# An antibody Fv against a CdiI immunity domain, side chain by side chain

The starting design is an antibody Fv that sits across helices and loops of the CdiI immunity protein domain-containing protein from Paludifilum halophilum.

Target: MCDQEKIKDEMFDFLASEFHQDIESPEEALQELIRESDYIVLDNTLKFIKKFLELKISQEEKSEFIKEHACIYFPAIGMTPLEWLKKIATDLEQSVKVKKAEEKGR

Starting design: VH: EVQLVESGGGLVQPGGSLRLSCAASGFDVRKYDMHWVRQAPGKGLEWVGLIRPYKGKIIYDPKFQDRATISADNSKNTAYLQMNSLRAEDTAVYYCARNYNKLLAYWGQGTLVTVSS VL: DIQMTQSPSSLSASVGDRVTITCRASRDINNKLNWYQQKPGKAPKVLIYYAEFLEEGVPSRFSGSGSGTDYTLTISSLQPEDFATYYCLQDYSYPWTFGQGTKVEIK

Co-folded model of the target and the binder:
């Protein structure tokens, strides 16, 4: 399997698993992921999101992939699919930092 | 090209059973929600249920749950609707549909089930 | 279950008319309402999603509005190809439920 297809498969699993048709909202789905995961899981998630964002395919292709597989009405949240995913990556990066700090204080 | 083809409809007696197929091409059924929707002659659309293969999840309208089984066979790229204990009111065209986001964007042509003695 | 009630059940109209179809949910569905068009012998086709957004390729004479429990589909100037049955669908909670449909017929 080429690296691009492996990255897309991992991204599909993330979007379809966490942002499926019966989530209450995209924000609540993200908070549940953060709440239920340790920082190692979140950091691994962040890593493959970054690999997807770095793929050498057009921004339009990335955006369409997200739109097709995340059950989010993007106009309703005021973001493009790509803007949303970049925000997710930022939120995950911050959550990893917070959870790591909590582990060190133990 | 995304295509969905339903089959397995036909005439069946009350109390009988029928297994409908939705053969997919142009996409992998494992990666999408597959819905079943029916329409009685001259009547409106009625959602039956869905299968979410990538989560192993199946959701039914409760009024069908005790006599319907939705499944998928990934090796055949096909979704199924099994209906048991059929009644005259189950006479309908049965559609399968694939999601695009939350939308039922791709539909088959439908297959007619007639329940008649 | 969320009950969806469409009005009217049918209407007769002429080419060029403004047509308005309403859909009422039995409880607040937070704009999670879609509109479908169905022509005889064909599968339904998406027109409007999330109450107001036009699906790609759908003519701009179609528009959707509403919030809470009350939603409206408007065709600003009816064309010959718009004679069809229209359904609302709520995707707020399972089971997903359609309205009973509105048949738009030639006058």
């Amino acid at each position: 399997m080429c690296d691009q297809e492996k990255i897309k498969d991992e991204m599909f699993d993330f979007l379809a698993s966490e942002f499926h048709q019966d989530i209450e909202s995209p924000e609540e789905a993200l908070q549940e992921l953060i709440r239920e995961s340790d920082y190692i899981v979140l950091d691994n998630t962040l890593k493959f999101i970054k690999k997807f964002l770095e793929l050498k395919i057009s921004q339009e292709e990335k955006s369409e992939f997200i739109k097709e597989h995340a059950c989010i009405y993007f106009p309703a949240i005021g973001m493009t699919p790509l803007e949303w995913l970049k925000k997710i990556a930022t939120d995950l990066e911050q959550s990893v930092k917070v959870k790591k700090a909590e582990e060190k204080g133990r | 090209e995304v295509q969905l083809v339903e089959s397995g409809g036909g005439l069946v007696q009350p109390g009988g059973s029928l297994r409908l197929s939705c053969a997919a091409s142009g996409f992998d059924v494992r990666k999408y929600d597959m819905h079943w929707v029916r329409q009685a002659p001259g009547k409106g659309l009625e959602w039956v249920g869905l299968i979410r293969p990538y989560k192993g999840k199946i959701i039914y309208d409760p009024k069908f749950q005790d006599r319907a089984t939705i499944s998928a066979d990934n090796s055949k790229n096909t979704a199924y609707l099994q209906m048991n204990s059929l009644r005259a009111e189950d006479t309908a065209v049965y559609y399968c549909a694939r999601n695009y986001n939350k939308l039922l964007a791709y539909w088959g042509q439908g297959t007619l089930v007639t329940v008649s003695s | 279950d969320i009950q969806m009630t469409q009005s009217p059940s049918s209407l007769s109209a002429s080419v060029g008319d403004r047509v308005t179809i309403t859909c009422r949910a039995s409880r607040d569905i937070n704009n999670k309402l879609n509109w479908y068009q169905q022509k005889p012998g064909k599968a339904p086709k998406v027109l409007i999603y999330y109450a107001e957004f036009l699906e790609e390729g759908v003519p701009s004479r179609f528009s959707g509005s509403g919030s809470g429990t009350d939603y409206t589909l408007t065709i600003s100037s009816l064309q010959p190809e718009d004679f069809a049955t229209y359904y609302c669908l709520q995707d707020y909670s399972y089971p997903w439920t359609f309205g009973q449909g509105t048949k738009v017929e030639i006058k």

Numbering is sequential along each chain and follows no antibody scheme. Heavy CDR-H1 and CDR-H2 meet the target helix carrying D9, F12 and A16, while CDR-H1 and CDR-H3 meet the helix around target E68. Both chains reach the target loop at Q21 and D22, as well as the stretch around target Y73.

Nothing here has been assayed: the structures and all effects on binding are a model's predictions. Each variant is compared with the parent, meaning the best design up to that point.

## The heavy-chain loops

Heavy K102E reverses the charge of a CDR-H3 lysine that lies against target Q21, C71 and Y73. Bearing this edit, the binder is predicted to bind less strongly. The model cannot place the variant reliably, so there are no new contacts to read. A shorter, negative side chain may be a poor match for a site with several acidic residues.

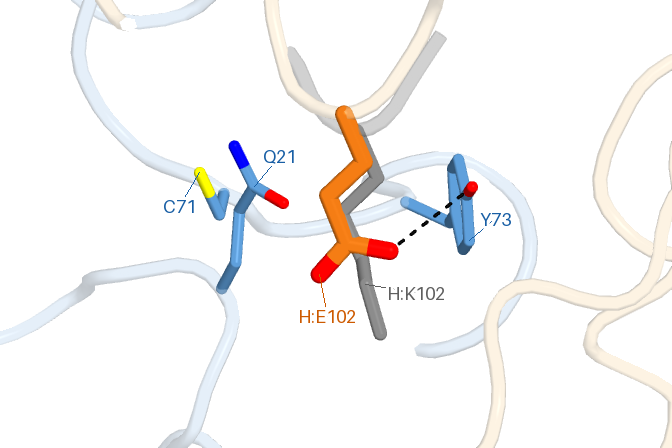
Heavy K102E beside target Q21, C71 and Y73, with the old side chain gray, the new one orange and target residues blue. Here and below, any dashes link polar atoms that lie close in one sampled model; the text follows the consensus of the predictions, so the two can differ.

Heavy Y54Q replaces a CDR-H2 tyrosine resting on target F12 and A16. The short version: the prediction is worse binding. No trustworthy pose emerges, but phenylalanine and alanine form a nonpolar patch, which plausibly suits a ring better than a flexible amide.

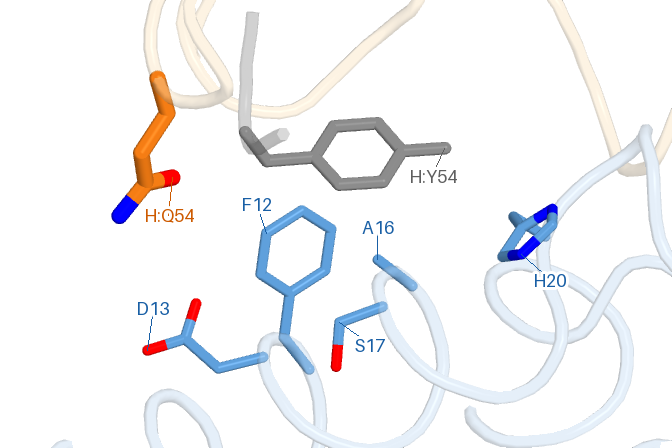
Heavy Y54Q with target F12, A16 and their neighbours.

Next door, heavy K55L changes a lysine that only grazes target S17. With this edit, the binder is expected to bind far more tightly, and the variant becomes the parent. The leucine settles against target S17 and H20. It probably covers this surface without the cost of pulling a charged group out of water.

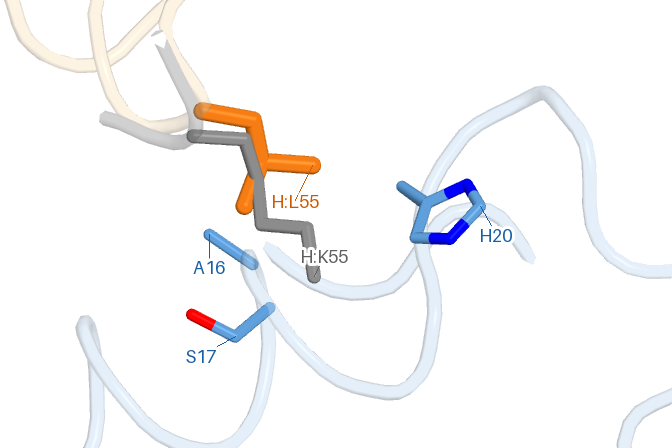
Heavy K55L next to target A16, S17 and H20.

In CDR-H1, heavy K31Y replaces a lysine that forms a salt bridge with target D9 and leans on F12. Swapping in tyrosine is predicted to leave a much weaker binder. The ring still touches F12, but the D9 bridge goes, as do heavy R52's bridge to target D22 and heavy L55's packing. Some contacts appear elsewhere, including a hydrogen bond from light Y94 to target Q21. Such scattered changes suggest that the bulky ring shifts how the Fv sits.

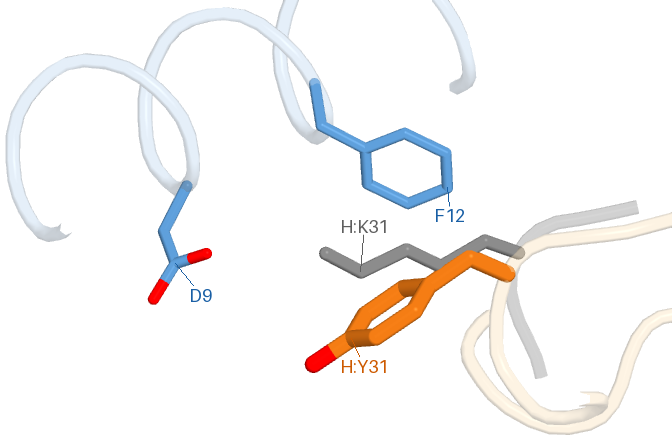
Heavy K31Y near target D9 and F12.

Heavy Y100R alters a CDR-H3 tyrosine that hydrogen-bonds to target E64 and lies along E64, K67 and E68. Against this target, the variant is modelled as a worse binder than the parent. Arginine merely brushes E68, and heavy N101 loses its hydrogen bonds to the backbone of target K67 and A70. A positive charge looks attractive beside glutamates, but apparently cannot replace the ring's fit.

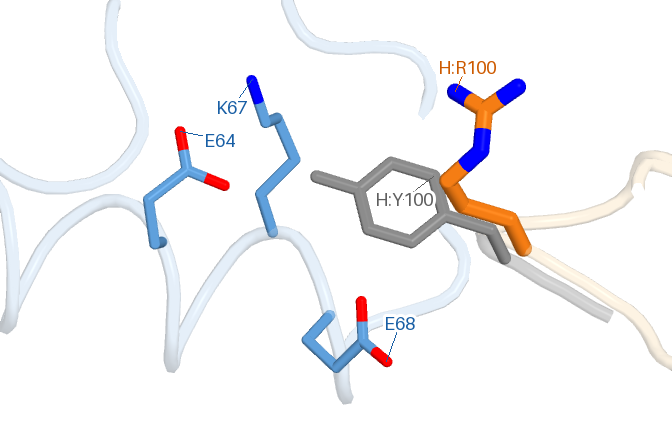
Heavy Y100R alongside target E64, K67 and E68.

Heavy N101D edits the adjacent asparagine, which hydrogen-bonds to the backbone of target K67, A70 and I72 and contacts C71 and Y73. Carrying aspartate, the binder is computed to bind less strongly. Of those contacts, only the I72 bond survives. Asparagine's amide can donate hydrogen bonds to backbone carbonyls and a carboxylate cannot, which may explain the loss despite their similar shapes.

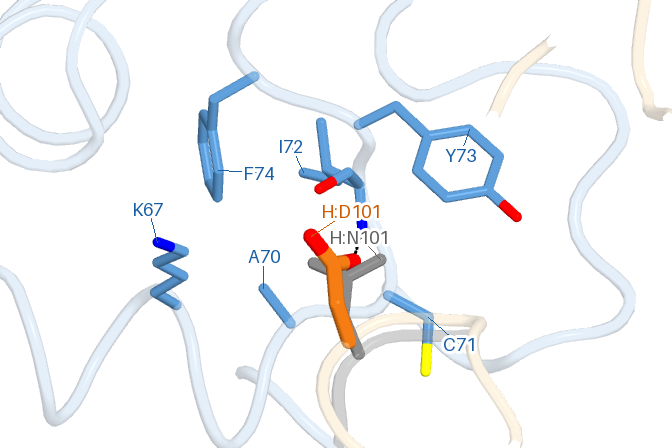
Heavy N101D with target K67 and A70 through F74.

Heavy Y32A trims a CDR-H1 tyrosine that hydrogen-bonds to target E68 and rests against E68 and H69. In brief, the model points to worse binding. Alanine makes no lasting contact, heavy L55 loses its packing, and heavy Y100 no longer packs against target E64. New hydrogen bonds from heavy N99 and K102 to the target seem insufficient to offset the missing ring.

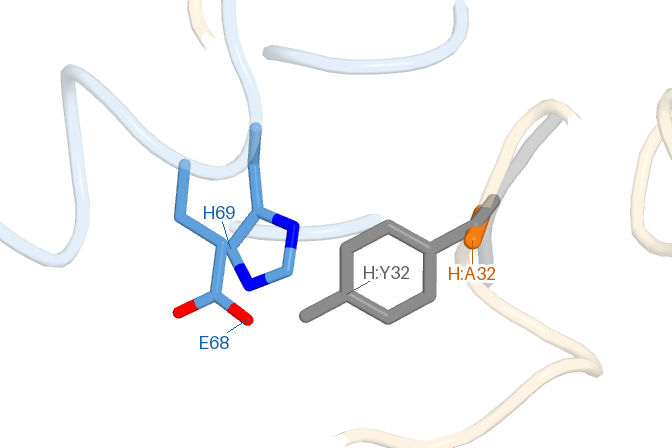
Heavy Y32A opposite target E68 and H69.

Heavy L55P replaces the CDR-H2 leucine sitting on target S17 and H20. With proline, the binder is expected to bind far less tightly. The model finds no dependable arrangement for the complex. Proline has less reach, restricts the backbone and lacks an amide hydrogen, so it could both remove the packing and distort the loop.

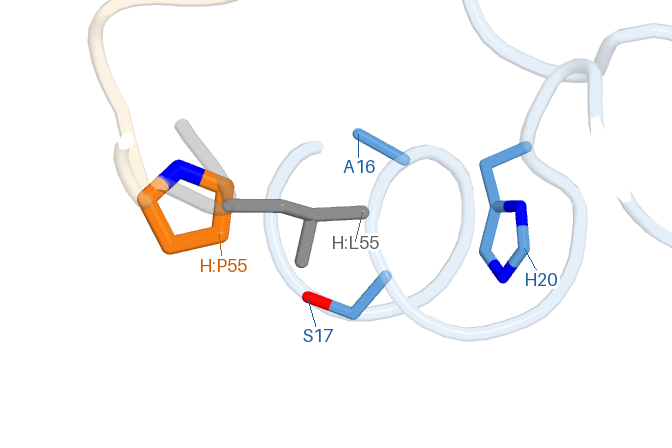
Heavy L55P laid onto the parent's pose, with target A16, S17 and H20.

## Around the target's Y73 loop

Light D91F changes a CDR-L3 aspartate that hydrogen-bonds to target Y73. Putting in phenylalanine is predicted to give a much weaker binder. Its pose is too uncertain to interpret. Phenylalanine cannot make that hydrogen bond, and its bulk may crowd the space where the heavy and light loops meet.

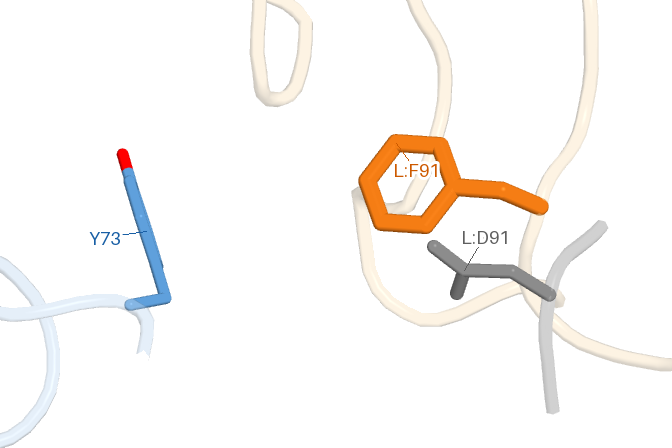
Light D91F beside target Y73.

Heavy N101Q lengthens the CDR-H3 asparagine bonded to the backbone of target K67, A70 and I72. This variant is modelled as a better binder than the parent, and it is carried forward. Glutamine itself only skims that stretch and target Q21. Elsewhere, heavy H35 gains a hydrogen bond to Q21, heavy K102 packs against Q21, and light K32 bonds to the backbone of target E24. Heavy K31's bridge to target D9 and heavy Y100's packing on target E64 are lost. The local contacts do not explain the gain, though a longer neutral amide may let the interface settle differently.

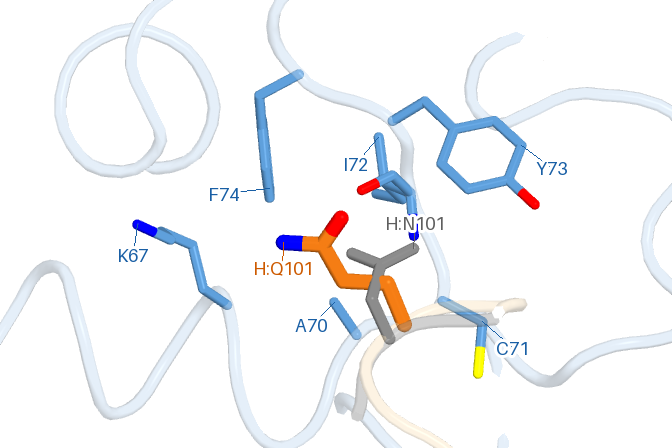
Heavy N101Q with target K67 and A70 through F74.

Light Y49V shrinks a framework tyrosine that lies against target Y73. Bearing valine, the binder is predicted to bind more strongly, making this the new parent. Valine keeps the Y73 contact, while heavy K31, Y100 and Q101 gain packing against target H69, E64 and K67, respectively. Heavy D33, H35 and K102 give up contacts with target Q21. The smaller side chain perhaps lets the Fv lean toward the E68 helix.

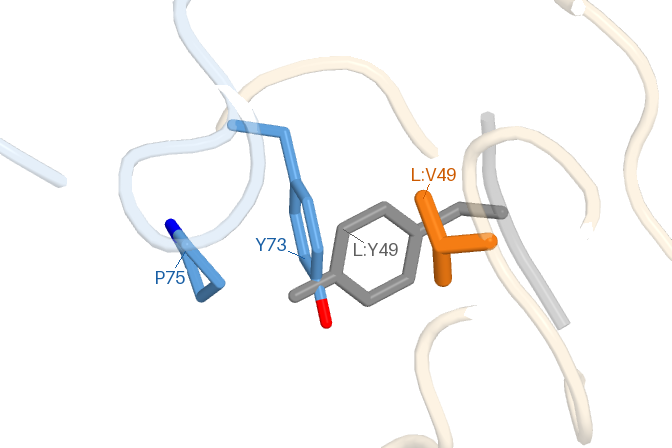
Light Y49V near target Y73 and P75.

## The target's helical faces

Heavy K31R edits the CDR-H1 lysine, which in this parent rests on target F12 and H69. The short version: likely no change in predicted binding, so lysine stays. Arginine keeps both contacts and restores the salt bridge with target D9. That bridge seems to be worth little, as is common for charge pairs exposed to water.

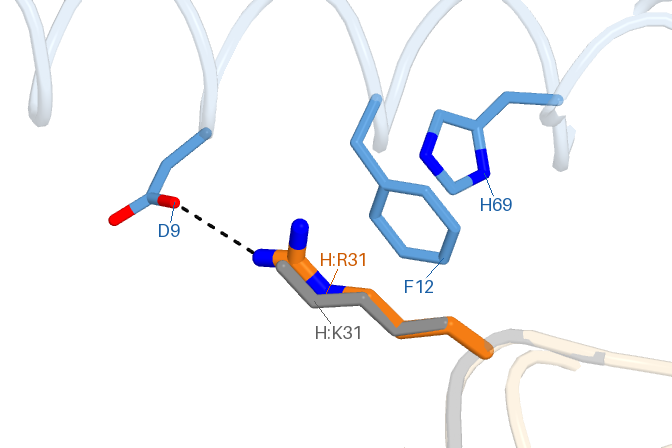
Heavy K31R with target D9, F12 and H69.

Heavy K31N puts a short, neutral amide in place of the same lysine on target F12 and H69. With asparagine, the binder is expected to bind less tightly. It reaches F12 but not H69, and heavy K102 comes off target C71 and I72, although heavy D33 regains target Q21. Taken with the tyrosine and arginine variants, this suggests a preference for a long, flexible, positive side chain.

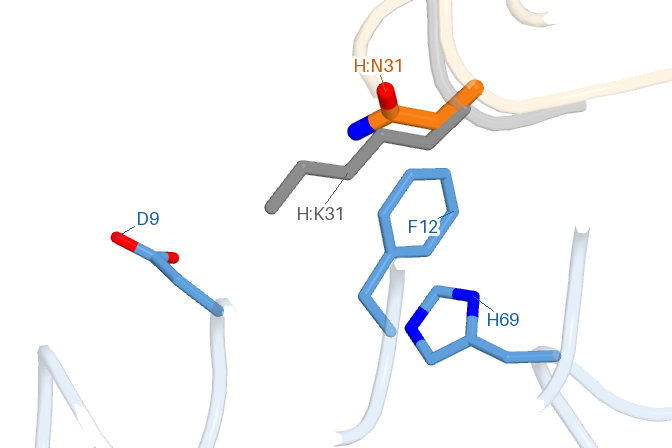
Heavy K31N with target D9, F12 and H69.

Heavy Y100N removes the CDR-H3 ring that spans target E64, K67 and E68, along with its hydrogen bond to E64. Swapping in asparagine leaves a weaker binder in the model. It makes only glancing contact with K67 and E68. Both a long and a short polar replacement lose the packing, so the tyrosine's broad face probably matters, perhaps with help from its hydroxyl.

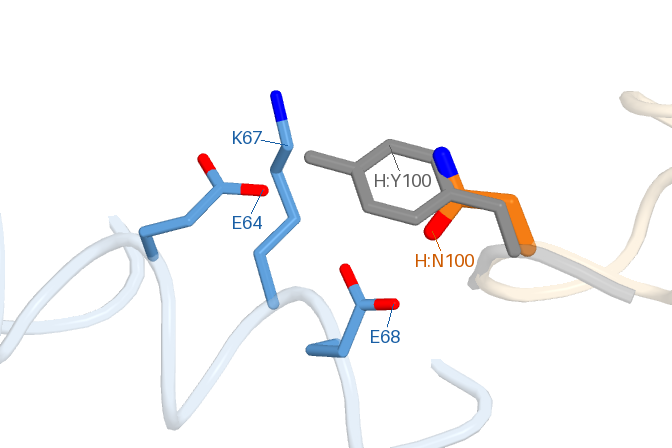
Heavy Y100N alongside target E64, K67 and E68.

## The light-chain loops and CDR-H2

Light E55I changes a CDR-L2 glutamate that scarcely reaches target Y73. The variant is computed to be about as good a binder as the parent, and it is not kept. Isoleucine packs against Y73 and the light L54 backbone gains a hydrogen bond to it, while heavy K102 loses target I72. These changes may cancel, or each may simply be small.

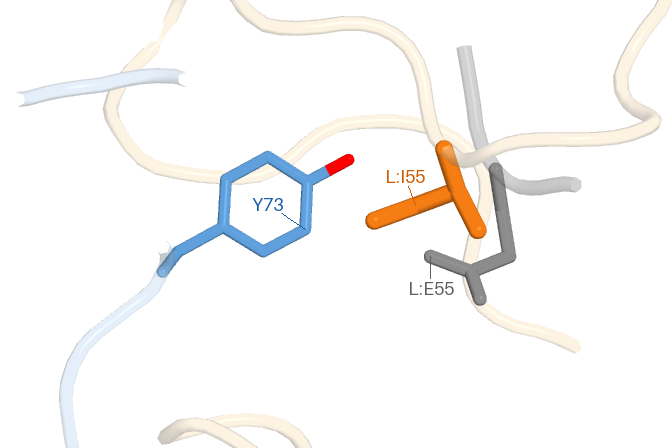
Light E55I beside target Y73.

Light Y94E replaces a CDR-L3 tyrosine that both packs against and hydrogen-bonds to target D22. Bearing glutamate, the binder is predicted to bind less strongly. The new side chain bonds to target Q21 but puts negative charge close to D22, and heavy K102 trades target C71 and I72 for Q21. Repulsion, added to the lost ring contact, is the likely cause.

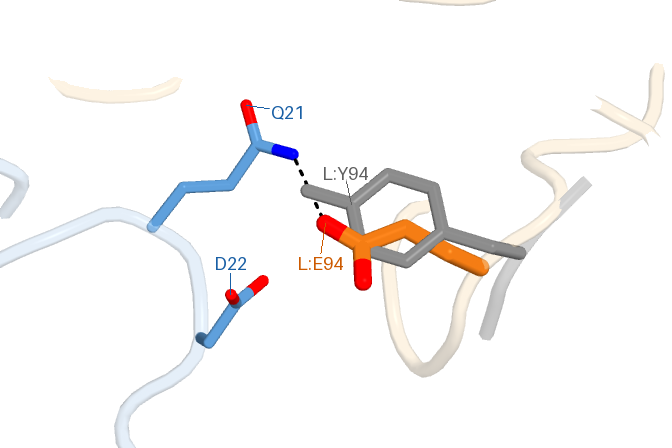
Light Y94E next to target Q21 and D22.

Heavy Y54R edits the CDR-H2 tyrosine on target F12 and A16. In short, worse binding is expected. Arginine holds F12 and hydrogen-bonds to target S17, but loses A16. Heavy L55, K31 and K102 also lose target S17, H69 and C71, respectively, while contacts form around target Q21. As with glutamine, a polar chain seems to cover this nonpolar patch less well than a ring.

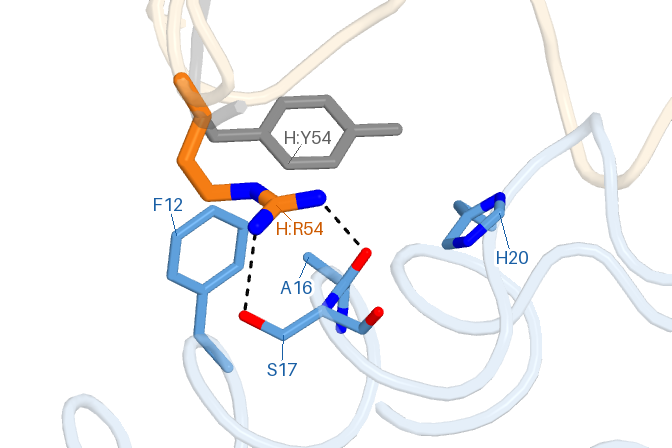
Heavy Y54R with target F12, A16, S17 and H20.

Light E55K reverses the charge of the CDR-L2 glutamate at the fringe of target Y73. With lysine, the binder is expected to bind about as tightly, and the parent stands. Lysine also just grazes Y73. Again the light L54 backbone bonds to Y73 and heavy K102 loses target I72. Acidic, nonpolar and basic residues fare alike here, suggesting that this side chain contributes little.

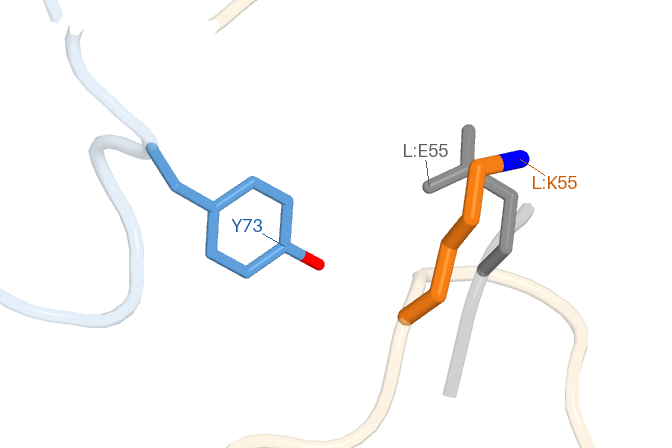
Light E55K beside target Y73.

## The whole interface

The best design overall is heavy K55L + heavy N101Q + light Y49V. It is predicted to bind far better than the starting design, and its interface is modelled with confidence.

Final design: VH: EVQLVESGGGLVQPGGSLRLSCAASGFDVRKYDMHWVRQAPGKGLEWVGLIRPYLGKIIYDPKFQDRATISADNSKNTAYLQMNSLRAEDTAVYYCARNYQKLLAYWGQGTLVTVSS VL: DIQMTQSPSSLSASVGDRVTITCRASRDINNKLNWYQQKPGKAPKVLIVYAEFLEEGVPSRFSGSGSGTDYTLTISSLQPEDFATYYCLQDYSYPWTFGQGTKVEIK

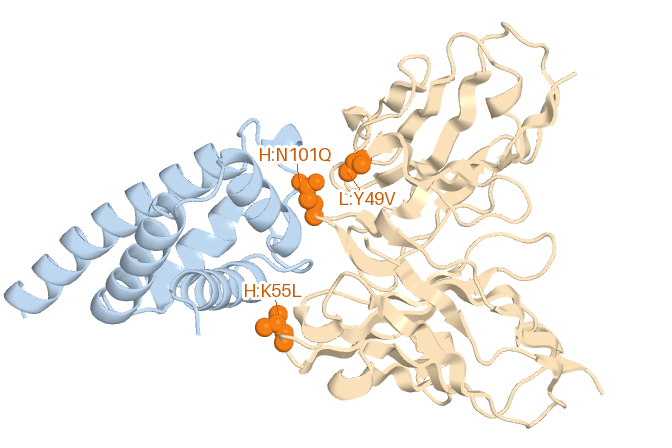
The final complex, with the target pale blue, the binder pale orange and side chains that differ from the start as orange spheres.

The predictions favor tyrosines against the target's helices: heavy Y54 on F12 and A16, heavy Y32 on E68 and H69, and heavy Y100 along E64, K67 and E68. They also favor light Y94 against target D22 and a leucine at heavy 55 over target S17 and H20. Salt bridges from heavy R52 to target D22 and heavy R98 to target E68 are present in the final design, as is light W96's contact with target Q21, but no edit tests them directly.

Around target Y73, the model prefers a neutral amide at heavy 101, with glutamine ahead of asparagine, and a compact valine at light 49. Lysine at heavy 102 and aspartate at light 91 each beat the one alternative tried. Heavy 31 does best with lysine or arginine, while light 55 is tolerant.

The predictions argue against acids at heavy 101, heavy 102 or light 94, and against trading the helix-facing tyrosines for small or flexible polar residues, even when a new hydrogen bond forms. The largest predicted losses come from proline at heavy 55 and from introducing a bulky ring at heavy 31 or light 91.